# Substitutions in a minibinder against an alphaproteobacterial DNA repair protein

The binder covers a mixed surface on its target, a DNA repair protein from Alphaproteobacteria. The site comprises a hydrophobic patch formed by a helix and neighboring strands, an exposed strand edge, and loops carrying basic side chains. All structures and binding outcomes described here are predictions from modeled complexes, not measurements.

Target sequence: MLTQIRSLPREPVMTQEQRTSAMIAYLRSVVLAPPATHERGHAIFVDANSAWLGDTPFGLGSMSALSGRMRALLGEALRHDAVGIILAHSHPSGQCRPSACDIAATRRLSEVARALDIALIDHLIFTAKAVYSMRAGGLL

Starting binder, 76 residues: SAEEDLGPVPVWYPDPDGEILEVDIPLKGLTDEEIDEIFRELDEIYEEYLRTGSREDFERAVERLNEKYEEIARRR

Co-folded model of the target and the binder:
């Protein structure tokens, strides 16, 4: 609801750049919410036009804990009829580089999601100041 | 080599104007400790940008940062 685009006669259509910036601002607000001492994860579900269908936190902890939550996350994506997922999580340490565990868990989720015709569009890692995109970094 | 063409890694910083600053940083040929230092220095450059509002100064500081670490990597 917070960042969903509603169809209203007077609301402007957002550009792609505006959508990306709004998505990053929203994801930052949820994964860095106080207390910022824990890794927080969040997922956004989208349709074929990148319209937001819904979003969900996927719990506290690193992406290495994602394998225990993958079934629930993919179940939620299917309930939304999503064709795409955008993941985010925080690194309280201040380093936005993904760990080896982050990379492995992300790639495993991508493989399972694709078998359900769901694309893992990106995985964004947030610190207090910076964002790292695994897609832009060539890890996906 | 193809690694040099793919070496810079983009990092994103929110811009107060609602856009995103994308910064490419070199990682090839550097130790993990040097990479950690790049991210720390980059955060400082971004904090200075937030104080000054000068995108030109931000871009120049990033270029100097990248030149510094590219030289360090070359010496190996």

In the starting model, the binder's first strand pairs with target Val131 through the backbone of Trp12. Its second strand lies beside target Thr20 and Ser21, and its first helix runs past target Gln95, Cys96, Arg97 and Lys129. Each mutant is compared with the parent sequence, meaning the best design up to that point.

## P8T and E47D

If the binder is given P8T and E47D, it will likely bind the target far better. Binder Asp47, in the first helix, keeps the salt bridge and packing that glutamate makes with target Lys129. Position 8, in the first strand, has no stable target contact as proline or threonine. The binder shifts on the target, perhaps because of a shorter acid or a freer backbone, but these contacts do not explain the gain. This mutant becomes the parent sequence.

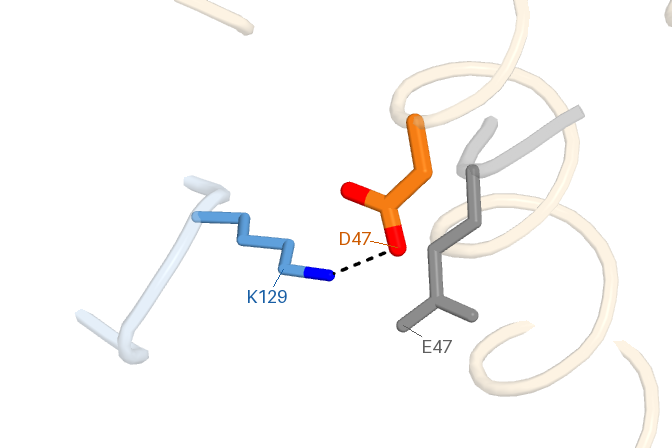
E47D beside target Lys129, with the old side chain in gray, the new one in orange and target residues in blue. Each close-up shows one of several predicted models, with close polar atoms joined by dashes; the text goes by what most predictions agree on, which may be fewer bonds.

## Y13E and D32Y

Following Y13E and D32Y, the binder is predicted to bind much less tightly. In the parent sequence, strand residue Tyr13 rests against target Lys129 and Ala130, while helix residue Asp32 forms a salt bridge with target Arg97. The mutant cannot be placed reliably. Losing either the aromatic surface or the charge pair could be responsible, and neither substitution is kept.

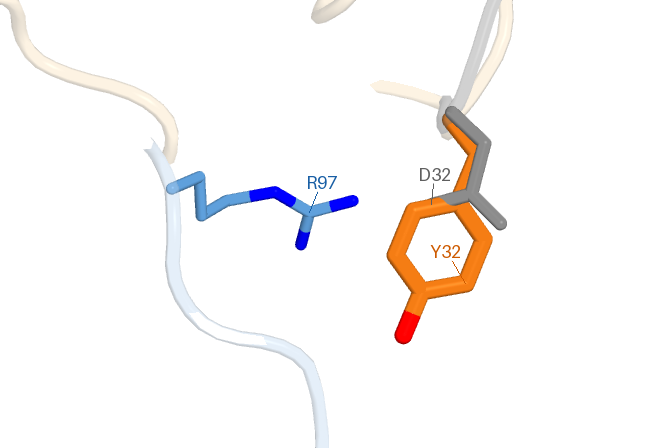
D32Y near target Arg97, with the mutant overlaid on the earlier design's pose.

## L27F and F39H

In the event of L27F and F39H, affinity for the target will probably decrease. Binder Phe39, in the first helix, spans target Gln95, Cys96 and Arg97, whereas the smaller, more polar histidine reaches only Cys96. Loop position 27 loses its marginal contact with Arg97. Binder Asp32 gains packing and Asp36 a salt bridge with that arginine, but these apparently do not compensate. The parent sequence stands.

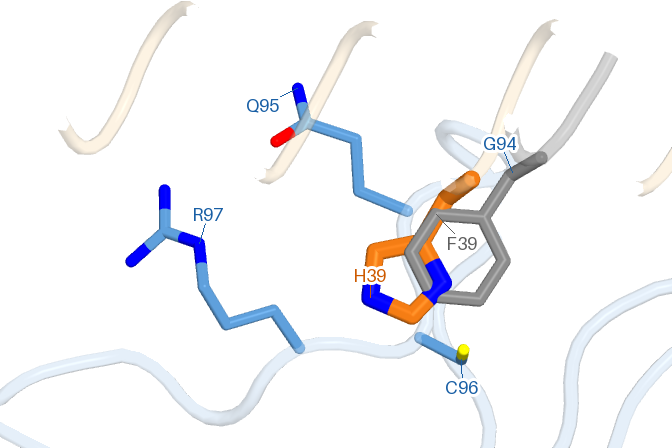
F39H beside target Gly94, Gln95, Cys96 and Arg97.

## P10R and L21I

Given P10R and L21I, the binder will likely bind far worse. Binder Pro10, in the first strand, fits against target Ala136 and Gly137, while Leu21 in the second strand makes no lasting target contact. No dependable complex emerges for the mutant, which is dropped. A long, charged arginine may suit this close, nonpolar contact poorly, although L21I could also contribute.

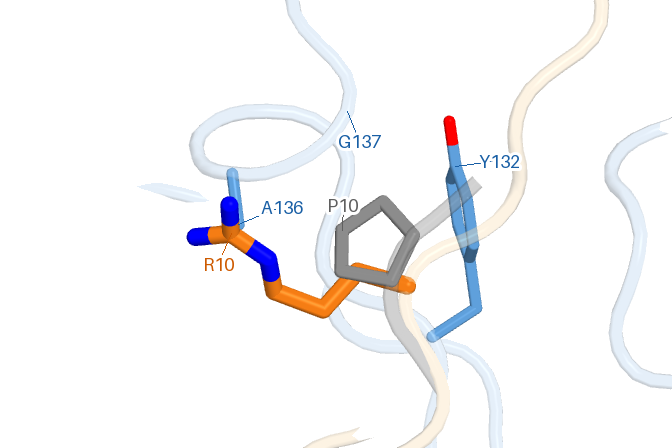
P10R near target Tyr132, Ala136 and Gly137, with the mutant overlaid on the earlier design's pose.

## E19Q and V23N

Following E19Q and V23N, much weaker binding is expected. Neither second-strand position contacts the target consistently in the parent sequence, and the mutant's placement is uncertain, so contacts offer no explanation. Asparagine favors strands less than valine does and might unsettle the binder's fold. The parent sequence is retained.

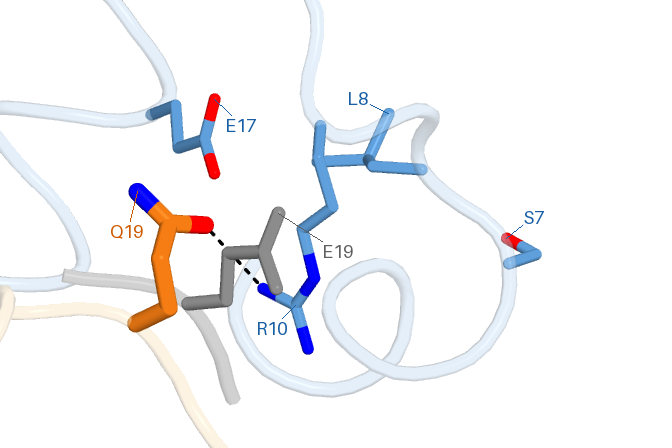
E19Q with target Ser7, Leu8, Arg10 and Glu17.

## E63Y and E70F

With E63Y and E70F, affinity will probably fall. Both positions lie in the binder's second helix and lack stable target contacts before and after. The binder moves, and its Val9 gains contact with target Gly137, which does not account for the loss. Neither aromatic residue is adopted.

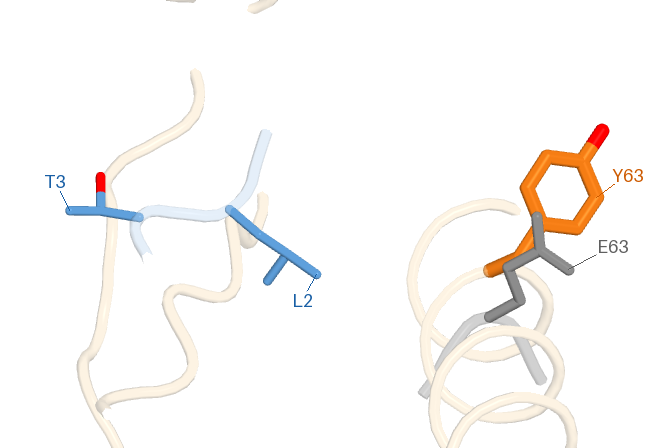
E63Y with target Leu2 and Thr3.

## L6F and F58M

If the binder is given L6F and F58M, it will likely bind about as well as the parent sequence. Neither loop position 6 nor second-helix position 58 engages the target steadily with either side chain. The pose changes, bringing binder Val9 against target Gly137 and binder Val62 against target Ile5, without evident benefit. The parent sequence is unchanged.

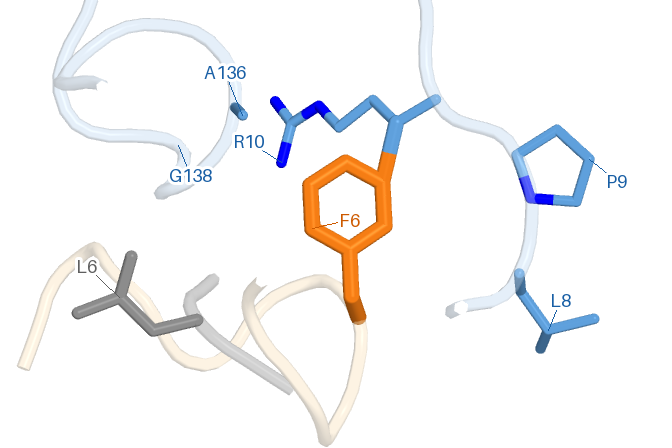
L6F with target Leu8, Pro9, Arg10, Ala136 and Gly138, with the old binder overlaid on the new pose.

## D32E and I35V

Following D32E and I35V, the binder is predicted to bind more tightly. Both substitutions are in the first helix. Glu32 preserves the salt bridge to target Arg97, and the smaller Val35 contacts target Gln95 where isoleucine contacts Arg97. A longer acid beside a smaller hydrophobic residue may fit this target loop better, though their effects cannot be separated. The mutant becomes the parent sequence, and in its model binder Leu6 lies against target Arg97, Pro98 and Leu139.

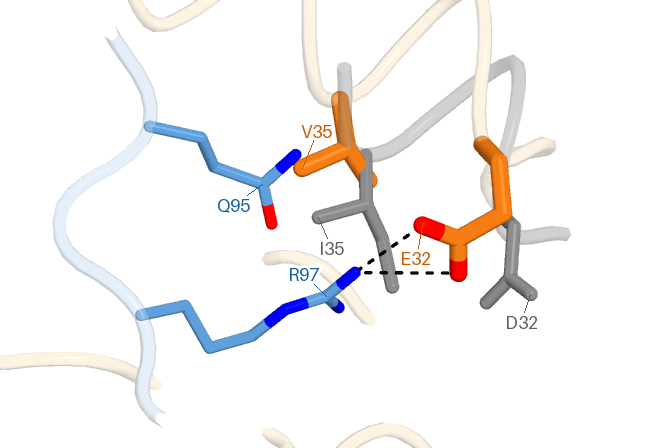
D32E and I35V beside target Gln95 and Arg97.

## L6E and W12L

In the event of L6E and W12L, affinity will probably drop sharply. Binder Trp12 covers target Ile24, Val131, Ser133 and Ala136. Leucine keeps the backbone hydrogen bond but touches only Val131, and Glu6 loses the contacts of Leu6. Binder Pro14 now reaches target Ile24, while binder Ile20 leaves it and Val11 leaves target Cys96. Reduced nonpolar burial is a plausible cause, and the mutant is discarded.

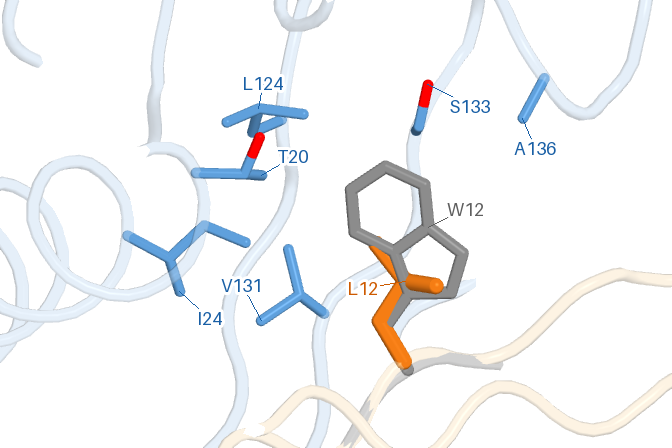
W12L among target Thr20, Ile24, Leu124, Val131, Ser133 and Ala136.

## L6E and G7K

Given L6E and G7K, the binder will likely bind far worse. Glu6 again fails to replace leucine against target Arg97, Pro98 and Leu139, and neighboring loop position 7 has no stable contact either way. Binder Pro10 also separates from target Tyr132 and Gly137, and binder Val11 from target Cys96. A charge at position 6 may release the loop and loosen the adjoining strand. Neither substitution is carried forward.

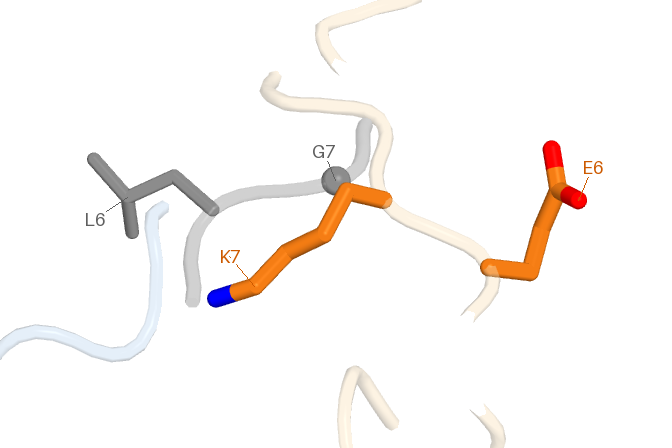
L6E and G7K, with the old binder overlaid on the new pose and no target residue near enough to draw.

## E3W and E32V

Following E3W and E32V, much looser binding is predicted. Binder Glu3, in the N-terminal loop, has no regular target partner, whereas Glu32 pairs with target Arg97, which valine cannot do. The mutant has no reliable binding position and is set aside. Together with the D32Y mutant, this suggests a need for an acid at position 32, although each carries another substitution.

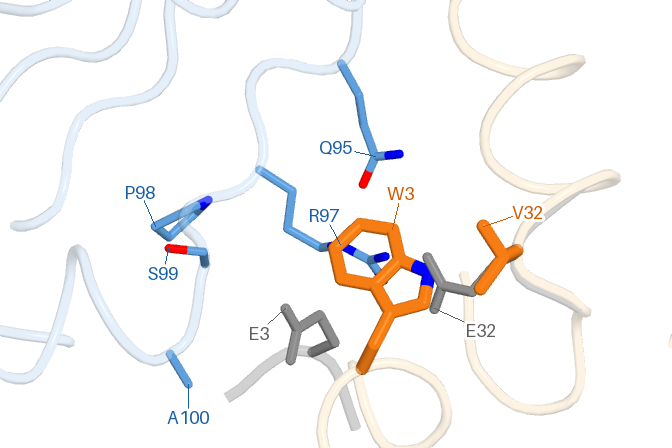
E3W and E32V near target Gln95, Arg97, Pro98, Ser99 and Ala100, with the mutant overlaid on the earlier design's pose.

## E3L and I20L

With E3L and I20L, affinity will probably decrease greatly. Binder Leu3 gains contact with target Arg97 and Pro98, and binder Asp36 forms a salt bridge with Arg97. However, second-strand position 20 loses its backbone hydrogen bond to target Glu17 and its contacts with Thr20 and Ile24. Binder Pro10 also leaves target Tyr132 and Gly137, and binder Asp47 no longer lies closely against target Lys129. The new loop contact may come at the expense of fit elsewhere. The parent sequence stays.

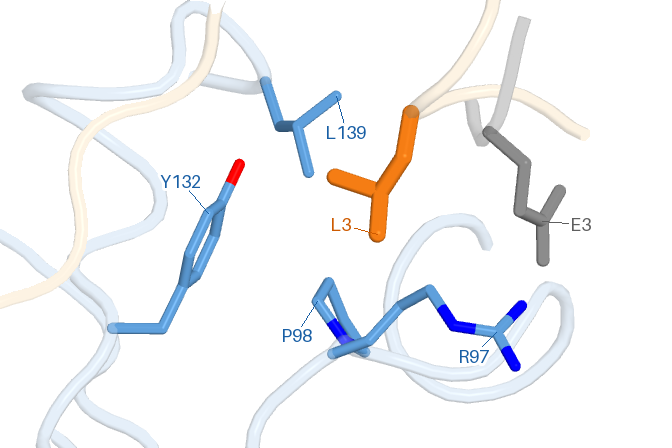
E3L near target Arg97, Pro98, Tyr132 and Leu139, with the old binder overlaid on the new pose.

## G7K and W12L

If the binder is given G7K and W12L, it will likely bind much worse. Lys7, like glycine, finds no steady partner. Leu12 retains its hydrogen bond and contact with target Val131 but loses Ile24, Ser133 and Ala136. This points to the missing tryptophan ring as the probable cause, and the mutant is not kept.

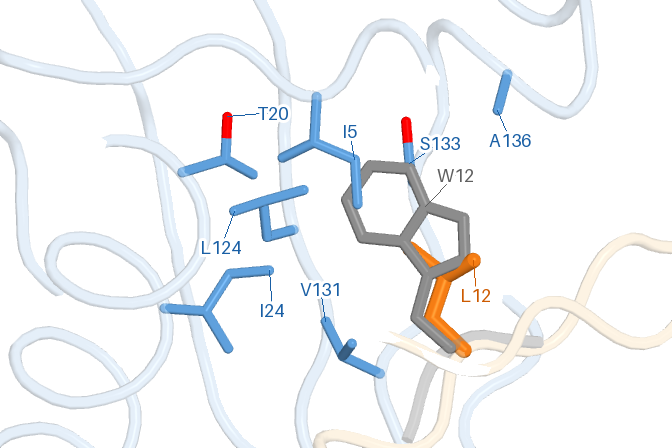
W12L among target Ile5, Thr20, Ile24, Leu124, Val131, Ser133 and Ala136.

## G7K and I20L

Following G7K and I20L, the binder is expected to bind about as tightly as the parent sequence. Lys7 makes no stable contact, and Leu20 keeps target Ile24 while losing Glu17 and Thr20. In a shifted pose, binder Leu6 gains target Gly137 and binder Asp36 pairs with target Arg97. Binder Pro10 loses target Tyr132 and Gly137, and binder Val11 loses target Cys96.

The parent sequence is retained. Since G7K and I20L are tolerated together, their earlier partners L6E, W12L and E3L are the likelier sources of those predicted losses.

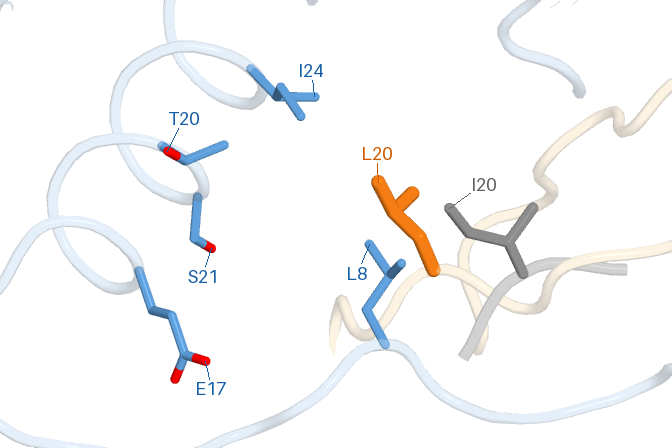
I20L with target Leu8, Glu17, Thr20, Ser21 and Ile24.

## V11M and W12L

In the event of V11M and W12L, affinity will probably fall steeply. Binder Met11 contacts target Cys96 just as valine does. Leu12 again holds only target Val131, and binder Ile20 loses target Ile24. Strand pairing alone seems insufficient when the hydrophobic patch is poorly covered. The mutant is dropped.

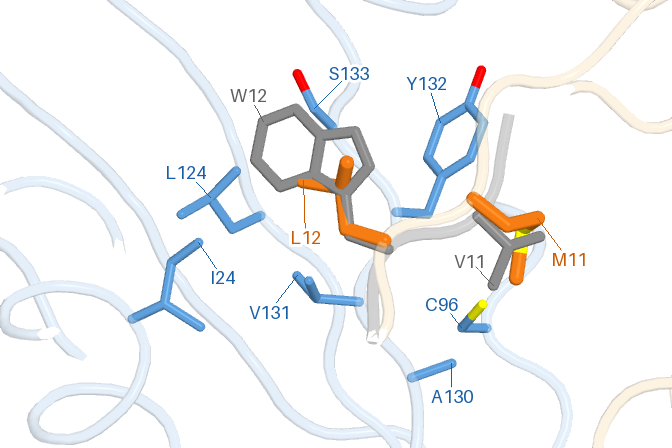
V11M and W12L among target Ile24, Cys96, Leu124, Ala130, Val131, Tyr132 and Ser133.

## W12M and Y13W

Given W12M and Y13W, the binder will likely bind far worse. Binder Trp13 keeps tyrosine's contacts with target Lys129 and Ala130. Met12 preserves the backbone hydrogen bond and touches target Val131, Tyr132 and Ser133, but misses Ile24 and Ala136. Binder Ile20 also loses Ile24. Like leucine, methionine appears unable to substitute for the broad indole ring, and the parent sequence stands.

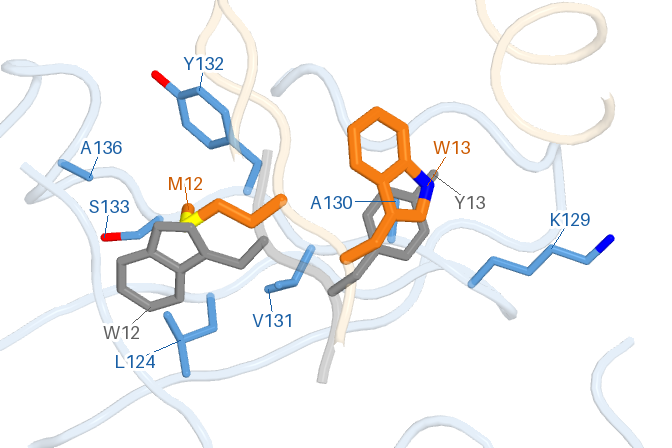
W12M and Y13W among target Leu124, Lys129, Ala130, Val131, Tyr132, Ser133 and Ala136.

## Final design and interface preferences

The best design carries P8T, D32E, I35V and E47D. It is predicted to bind far better than the starting binder, and its interface is modeled with confidence.

Final sequence: SAEEDLGTVPVWYPDPDGEILEVDIPLKGLTEEEVDEIFRELDEIYDEYLRTGSREDFERAVERLNEKYEEIARRR

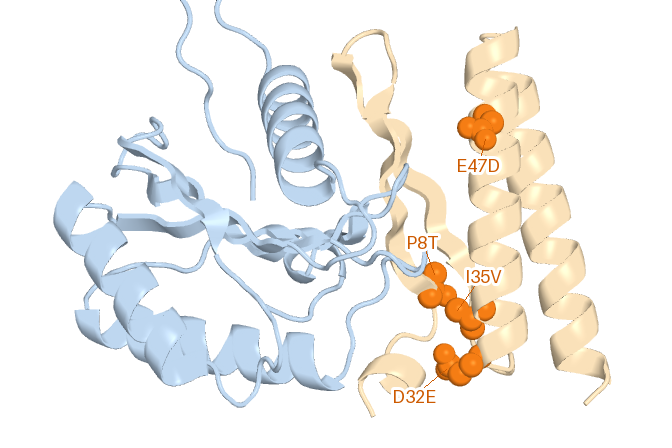
The final complex, with the target in pale blue, the binder in pale orange and side chains that differ from the start as orange spheres.

The predictions favor a binder strand that pairs with target Val131 and places tryptophan at position 12, across target Ile24, Val131, Ser133 and Ala136. Around it, they favor a compact Pro10 against target Tyr132, Ala136 and Gly137, an aromatic residue at position 13 beside target Lys129 and Ala130, and a hydrophobic residue at position 20 near target Ile24. Binder Leu6 adds nonpolar contact at target Pro98 and Leu139.

Along the first helix, the preferred design sets acids against the target's basic residues, Glu32 opposite Arg97 and Asp47 opposite Lys129. Between them, binder Val35 and Phe39 cover target Gln95, with the phenylalanine extending to Cys96.

The predictions argue against smaller side chains at position 12, charges at positions 6 and 10, histidine at position 39 and loss of the acid at position 32. Substitutions outside the interface can also lower predicted affinity. Because all substitutions come in pairs, these preferences remain inferences, best supported at position 12.